# An antibody Fv against Cas2

The target is the CRISPR-associated endoribonuclease Cas2 from Bacillales.

Target sequence (residues cited without a prefix): MRLIVMFDLPVQSSADQRNYRKFKKFLHINGYSMVQYSIYSKIVMNHSALQFQKKKLQVNLPTKGHITSLLVTEKQFANMEQHNRPVRQEEQIDTVERTIEL

Starting Fv (heavy chain H: and light chain L:, each numbered sequentially): VH: QVQLVQSGAEVKKPGASVKVSCKGSGYNFSRYFIHWVRQAPGQRLEWIGEIIPLFGYAKYNQKFKGRVTLTVDISASTAYMELSSLRSEDTAVYYCARSKSIANYALGIWGQGTLVTVSS VL: DVVMTQSPLSLPVTPGEPASISCRSSQSLLRNSGYSELNWYLQKPGQSPQLLIYGASDRASGVPDRFSGSGSGTDFTLKISRVEAEDVGVYYCMQALFSPYTFGQGTKVEIK

Predicted complex (target, then binder):
Amino acid sequence: MRLIVMFDLPVQSSADQRNYRKFKKFLHINGYSMVQYSIYSKIVMNHSALQFQKKKLQVNLPTKGHITSLLVTEKQFANMEQHNRPVRQEEQIDTVERTIEL
Amino acid sequence: QVQLVQSGAEVKKPGASVKVSCKGSGYNFSRYFIHWVRQAPGQRLEWIGEIIPLFGYAKYNQKFKGRVTLTVDISASTAYMELSSLRSEDTAVYYCARSKSIANYALGIWGQGTLVTVSS
Amino acid sequence: DVVMTQSPLSLPVTPGEPASISCRSSQSLLRNSGYSELNWYLQKPGQSPQLLIYGASDRASGVPDRFSGSGSGTDFTLKISRVEAEDVGVYYCMQALFSPYTFGQGTKVEIK
């Protein structure tokens, strides 16, 4: 399973840019890897690890902007890396958890 | 221009299924949530669910209890909503709407709506 | 489910006069950041809804500055400083914090 963190943060002021860099550094230090611009992922092995990461994310949210997290399967993540391959209906799996913070 | 264009009106009998399409253009289709919302005659808007094409992650209003399935075809820039076991109370205009950003769920762009009529 | 309650449900107005619409949430929509997940939509006759306000107070692109939103947590207000004929339609508030996302009943604004 992978925890995907997606964000839309302001970058116009110097304070906004500092907050943007601080949040990206937080993600990097906590073992997230950039997937695409404003999309980061981390492998989570079990429910306890997931809950720990979600709580840690909540404590470290920037004061402005929007942050969303998703739990996706490895199959859903692999399909993302194969951008030109159609996603067949039987390959899509709903996850039971999603957290919207900010 | 960013736009969402939906499939045409449908007339169905109770117990049938309907599949409404929503084609997005003018933006990176895979990076925005598509929400589905319906409006029965004279009633408020009702949220059905959401999907993000990039991962195929979908979430549903539990009111529909597995009667709804959201899918995407990224190569066609098209989202689909399938509603099964139709009832007369499912008669409504069905909208697709795109989120304002990848993380902001305000519904910034709306399709034109698809009237689904369920009659015996 | 979070219940969204609008007042009034019908609002006849004279062009050029102000209008005010109230929206109340059964639960706080406030995030830790101070951002409230409350959006306003206008549905003009025969049209799809359009986004007016997001985050309780931020105007969407292309929305005139006569529209303003205020409030936080559970109580929200949409104001039109001077109503124009093109402003008629049904106004909906929507919460986007708790699944399932929910709308208010709508407020029908019409010229009297």
């Amino acid at each position: 399973m992978r925890l995907i963190v997606m964000f839309d943060l302001p970058v116009q002021s110097s304070a906004d840019q500092r907050n943007y860099r601080k949040f990206k550094k937080f993600l990097h230090i906590n073992g997230y890897s950039m997937v695409q611009y404003s999309i980061y992922s981390k492998i989570v092995m079990n429910h306890s690890a997931l809950q720990f990461q979600k709580k840690k994310l909540q404590v470290n949210l920037p004061t402005k902007g929007h942050i969303t997290s998703l739990l996706v399967t490895e199959k859903q993540f692999a399909n993302m890396e194969q951008h030109n391959r159609p996603v067949r209906q039987e390959e899509q799996i709903d996850t039971v958890e999603r957290t919207i913070e900010l | 221009q960013v736009q969402l264009v939906q499939s045409g009106a449908e007339v169905k009998k109770p117990g049938a299924s309907v599949k409404v399409s929503c084609k997005g253009s003018g933006y990176n289709f895979s990076r925005y949530f598509i929400h589905w919302v319906r409006q029965a005659p004279g009633q408020r808007l009702e949220w059905i669910g959401e999907i993000i094409p990039l991962f195929g992650y979908a979430k549903y209003n539990q009111k529909f209890k597995g009667r709804v399935t959201l899918t995407v075809d990224i190569s066609a820039s098209t989202a689909y909503m399938e509603l099964s076991s139709l009832r007369s109370e499912d008669t409504a205009v069905y909208y697709c709407a795109r989120s304002k950003s990848i993380a902001n769920y305000a519904l910034g762009i709306w399709g034109q709506g698809t009237l689904v009529t369920v009659s015996s | 489910d979070v219940v969204m309650t609008q007042s009034p449900l019908s609002l006849p107005v004279t062009p050029g006069e102000p209008a005010s619409i109230s929206c109340r949430s059964s639960q706080s929509l406030l995030r830790n950041s101070g951002y409230s997940e409350l959006n306003w939509y206008l549905q003009k006759p025969g049209q799809s809804p359009q986004l007016l306000i997001y985050g309780a107070s931020d105007r969407a692109s292309g929305v005139p500055d006569r529209f303003s939103g205020s409030g936080s947590g559970t109580d929200f207000t949409l104001k039109i400083s001077r109503v124009e004929a093109e402003d008629v339609g049904v106004y909906y508030c929507m919460q986007a914090l708790f699944s399932p996302y929910t709308f208010g009943q709508g407020t029908k604004v019409e010229i009297k």

All structures and effects on binding here are computed, not measured.

## Heavy-chain loops and their light-chain neighbours

The first variant combines H:R31W and H:E50D, and predicted binding worsens. In the parent, meaning the best design so far, H:R31 hydrogen-bonds to Q36 and the backbone of Y37, while H:E50 has no consistent target partner. Tryptophan may be unable to reproduce those bonds, but the variant cannot be placed reliably, and either change could be responsible.

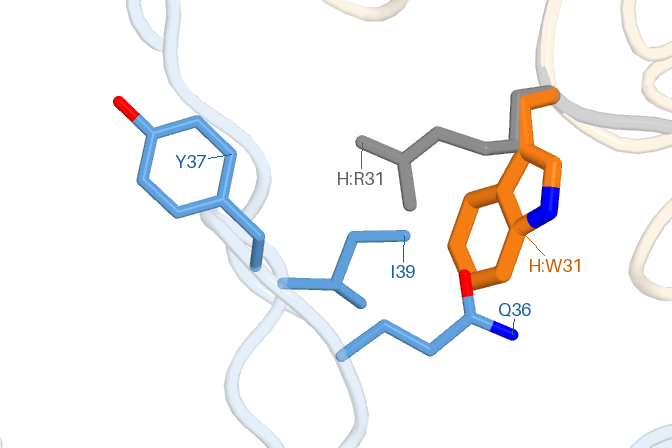
H:R31W on the parent's pose, with the old side chain gray, the new one orange, and target Q36, Y37 and I39 blue. In every panel, a dashed line is a polar contact in that particular model; the text follows the consensus of the predictions, so the two can differ.

Against the parent, the computed effect of H:F55Y is strongly negative. This CDR-H2 phenylalanine rests against I4, V72, F77 and M80, a hydrophobic patch. Tyrosine adds only a hydroxyl, so a plausible cost is burying a polar group with no room or partner for it, though its position is uncertain.

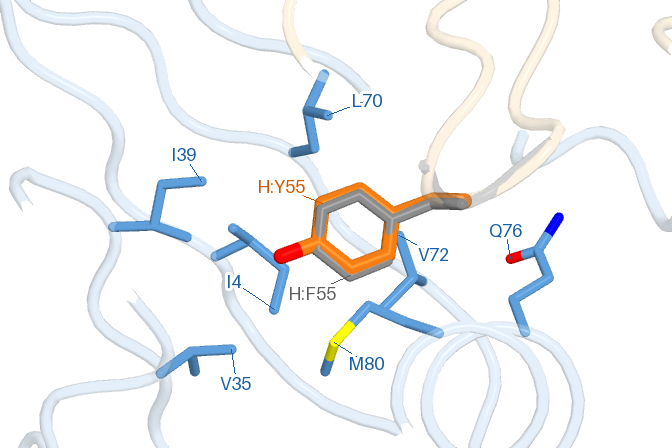
H:F55Y on the parent's pose, with target residues including I4, V72 and M80.

Together, H:Y57H and H:A103L are expected to be highly detrimental to binding. The parent's H:Y57 lies against L70, while H:A103 fits against F7 and H66 and hydrogen-bonds to T68 through its backbone. Leucine may crowd this site, and histidine may cover L70 less well. No dependable structure emerges to distinguish these explanations.

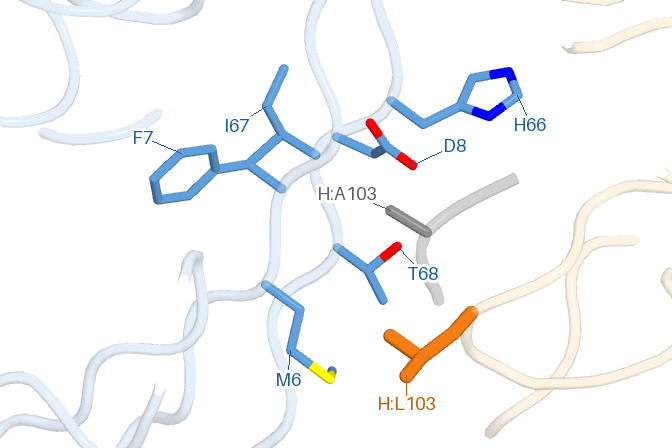
H:A103L with target residues including F7, H66 and T68.

H:R31N with L:Y35R is predicted to leave the Fv binding far less tightly. Asparagine is probably too short for arginine's bonds to Q36 and Y37, and replacing L:Y35 removes a side chain that both touches and hydrogen-bonds to H66. The new arrangement is unresolved, and the starting design remains the parent.

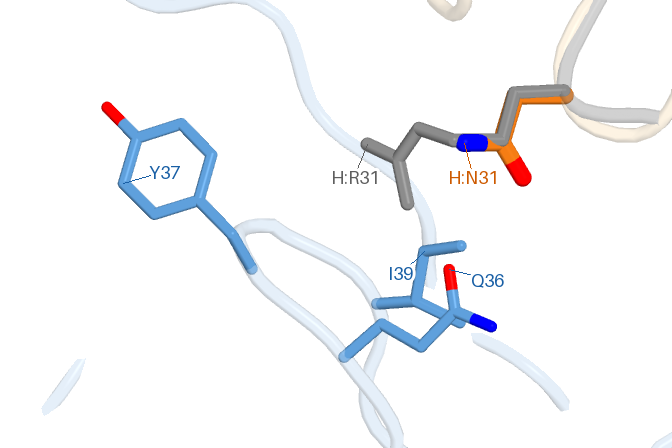
H:R31N on the parent's pose, beside target Q36, Y37 and I39.

## CDR-L1, CDR-H3 and the target's C-terminal strand

With L:E37Y, predicted binding improves. The glutamate only grazes H66, whereas the tyrosine lies against I100 and hydrogen-bonds to the backbone of L102 as the Fv shifts on the target. An exposed strand offers both nonpolar side chains and polar backbone groups, which may explain why a ring bearing a hydroxyl suits it. This variant becomes the parent.

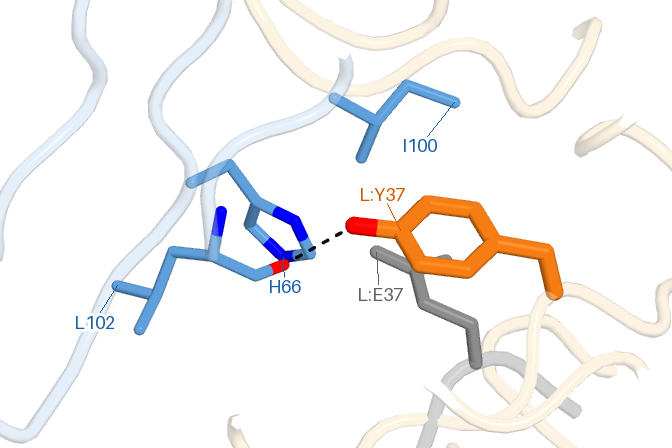
L:E37Y with target H66, I100 and L102.

For H:Y105R plus L:R31L, the computed outcome is strongly negative. In the parent, H:Y105 hydrogen-bonds to T68 and rests against T68 and R98, while L:R31 bonds to the backbone of I100. The variant has no trustworthy placement, but arginine near R98 could be repelled, and a leucine side chain cannot donate a hydrogen bond.

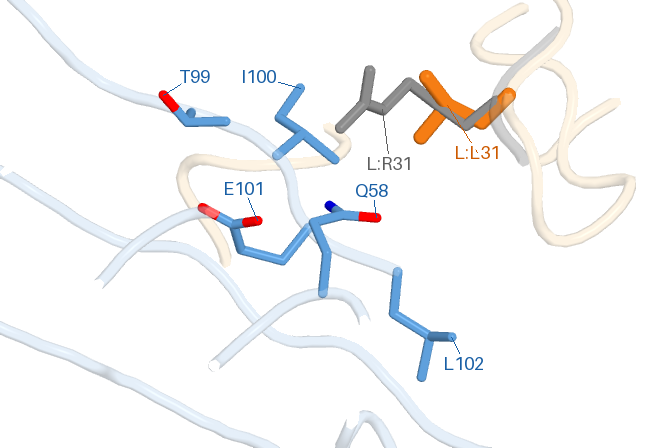
L:R31L on the parent's pose, with target Q58 and T99 through L102.

## The strand surface around M6, F7 and D8

H:A103H is expected to be very damaging to binding. The parent's alanine sets its methyl group against F7, H66 and I67. This change comes alone, so the loss belongs to this position. An imidazole ring is probably too bulky here, although the prediction settles on no clear geometry.

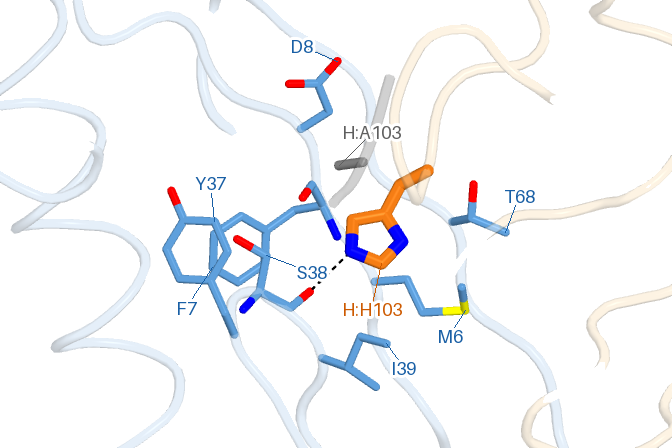
H:A103H with target residues including M6, F7, D8 and T68.

H:I52L is predicted to leave the Fv binding more tightly. Both isomers contact M6, and the overall pose shifts. Moving the branch point away from the backbone may let the side chain fit the methionine more comfortably, but the contacts alone do not explain the gain. The change is carried forward.

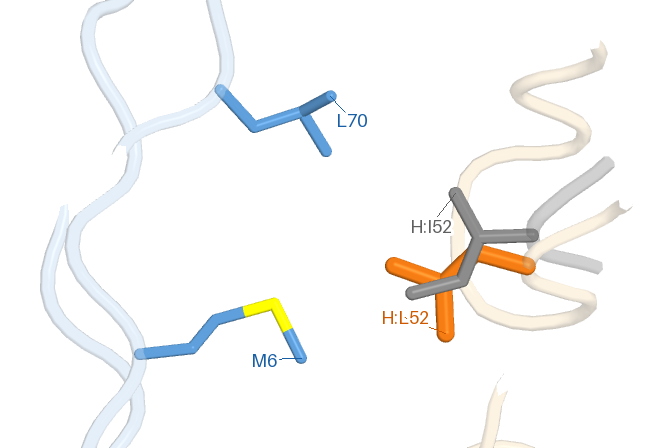
H:I52L beside target M6 and L70.

When H:F33Y and H:S101H are combined, modelled binding worsens sharply. The parent's H:F33 leans on R98, and H:S101 sits against D8 and hydrogen-bonds to it. Serine's compact hydroxyl suits a nearby carboxylate, where histidine could be too large. With no reliable pose, the added hydroxyl at H:33 also remains a suspect.

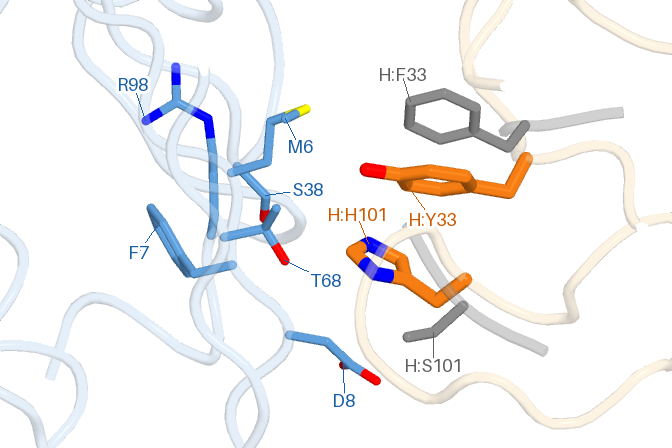
H:S101H and H:F33Y with target residues including D8 and R98.

## CDR-H3 around H66

The computed effect of H:N104H with L:N32S is positive for binding. Like the asparagine, H:H104 touches and hydrogen-bonds to H66, and its backbone now also bonds to R98. L:S32 just brushes Q58, where L:N32 has no stable contact. Nearby, H:A103 gains packing against I67, while H:I102 loosens from F7 and S38, and H:Y105 from T68. The extra backbone bond may help, but neither change is tested alone. Both pass into the new parent.

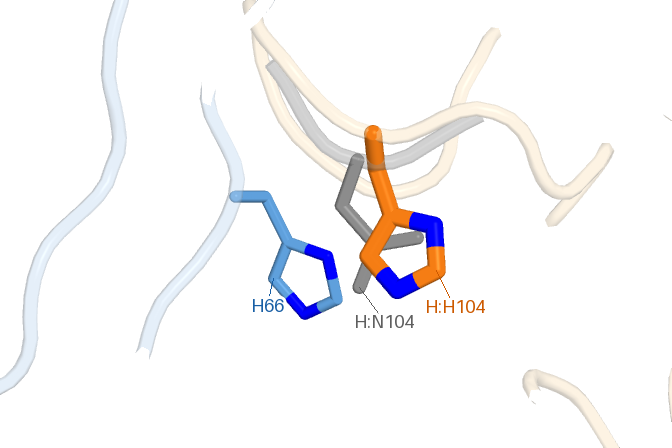
H:N104H beside target H66.

H:S101Y with L:Y37N is expected to be detrimental relative to that parent. H:Y101 contacts D8 and H66 but lacks serine's hydrogen bond, and L:N37 gives up the tyrosine's packing against I100 and L102. The pose shifts, and H:H104 loses its bond to H66. New contacts, H:R31 with Q36, H:I74 with H83 and H:I102 with F7, apparently do not compensate.

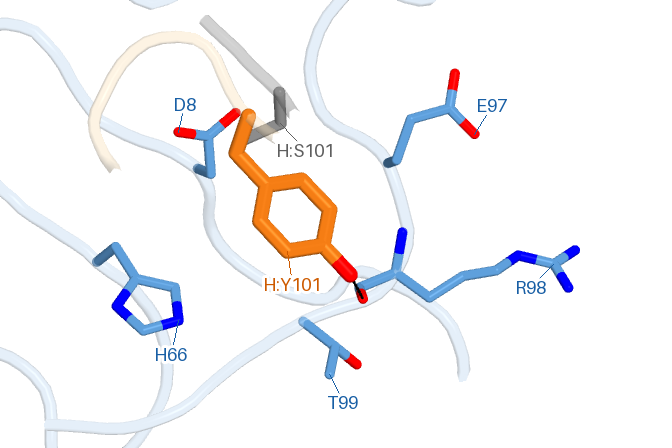
H:S101Y with the parent laid onto the new pose, near target D8, H66 and R98.

H:I102S is predicted to leave the Fv binding less tightly. The isoleucine lightly touches M6, F7, S38, I39 and T68, while serine only skims M6. The loss comes despite added packing of H:R31 against I39 and H:I74 against H83. Even loose coverage of a partly hydrophobic surface seems worth keeping.

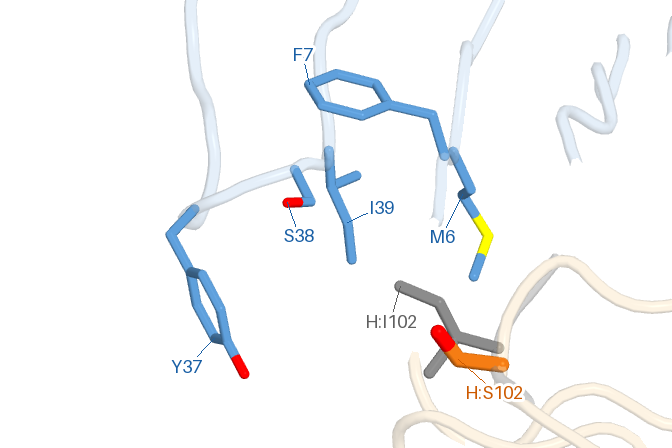
H:I102S with target M6, F7, Y37, S38 and I39.

## Across the heavy-chain face

With H:F55N, predicted binding worsens greatly. In the current parent, the phenylalanine meets I4, Q76, F77 and M80. Asparagine is smaller and polar, and the variant has no well-defined pose. Taken with H:F55Y, this suggests that the patch prefers a wholly nonpolar side chain of about phenylalanine's size.

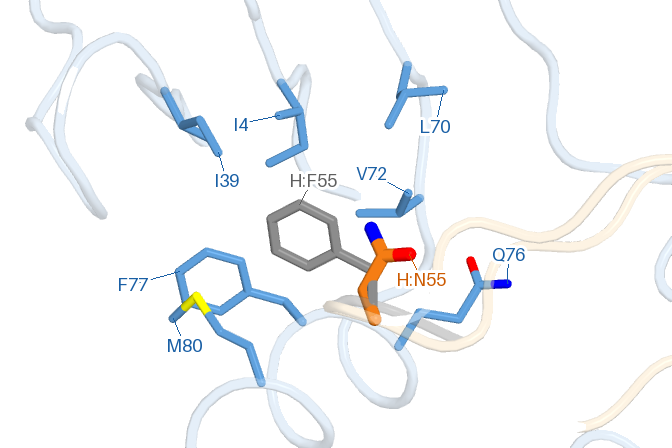
H:F55N on the parent's pose, with target residues including I4, Q76, F77 and M80.

Computed against the parent, H:A103R is strongly negative for binding. Arginine keeps contact with H66 and I67 but trades F7 for T68, and the Fv moves. H:Y57 leaves V72, while H:I74 meets H83 and L:Y35 meets H66. As with leucine and histidine here, the likely problem is bulk that keeps the loop from seating closely.

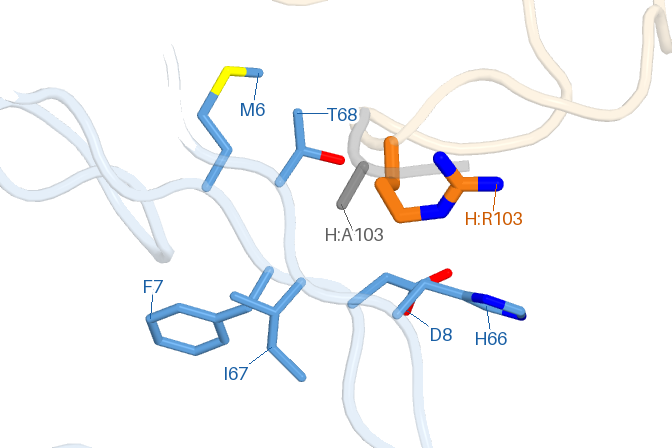
H:A103R with target residues including F7, H66, I67 and T68.

H:R31L with H:S101D is expected to be highly detrimental to binding. Leucine touches Q36 but forfeits arginine's hydrogen bonds, and aspartate puts a negative charge beside D8 in place of a bonding hydroxyl. H:L54 also loses Q36. Elsewhere, H:I74 meets H83, H:A103 meets M6 and L:R31 bonds to the I100 backbone. Lost bonds and repulsion plausibly outweigh these gains, though each change's share is unknown.

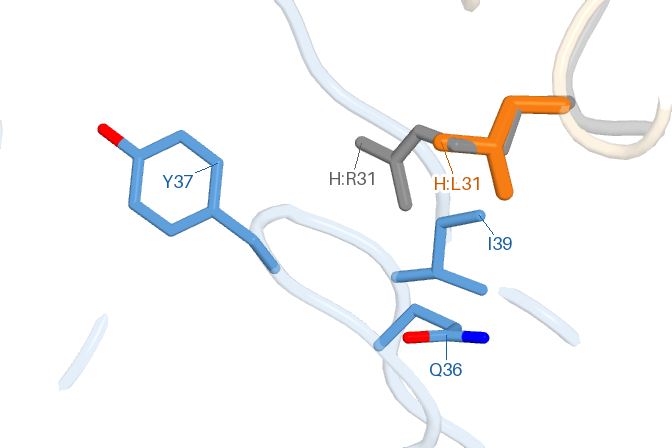
H:R31L beside target Q36, Y37 and I39.

## The whole interface

The best design overall carries L:E37Y, H:I52L, H:N104H and L:N32S, and its predicted binding is far better than that of the starting Fv.

Final sequence: VH: QVQLVQSGAEVKKPGASVKVSCKGSGYNFSRYFIHWVRQAPGQRLEWIGEILPLFGYAKYNQKFKGRVTLTVDISASTAYMELSSLRSEDTAVYYCARSKSIAHYALGIWGQGTLVTVSS VL: DVVMTQSPLSLPVTPGEPASISCRSSQSLLRSSGYSYLNWYLQKPGQSPQLLIYGASDRASGVPDRFSGSGSGTDFTLKISRVEAEDVGVYYCMQALFSPYTFGQGTKVEIK

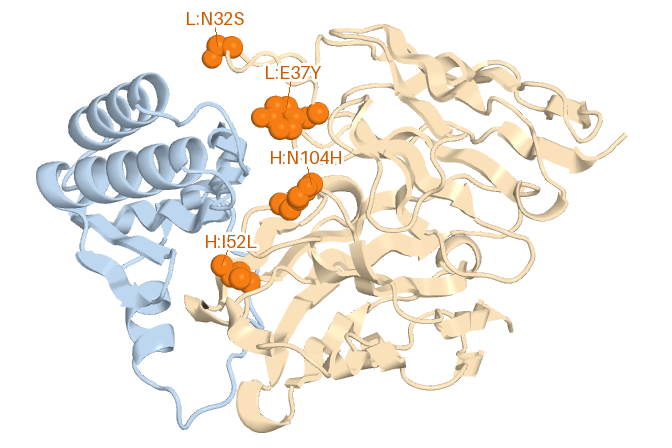
The final complex, with the target pale blue, the Fv pale orange and side chains that differ from the start as orange spheres.

The predictions favor nonpolar packing from CDR-H2: phenylalanine at H:55 against I4, F77 and M80, and leucine at H:52 against M6. In CDR-H3 they favor a small residue at H:103 beside a larger hydrophobic one at H:102. On the light chain, they favor tyrosine at L:37, facing I100 and L102. Each of these preferences has support from a change made alone.

The polar preferences are less certain because they rest on paired changes. The favored design has H:R31 bonding to Q36 and the Y37 backbone, H:S101 to D8, and H:H104 to H66. It also surrounds R98 with a salt bridge from H:E50 and the rings of H:F33 and H:Y57.

The predictions argue against polar groups at H:55, bulk at H:103 and a small polar residue at H:102. More tentatively, they disfavor losing the arginine at H:31 or placing a large or acidic side chain beside D8.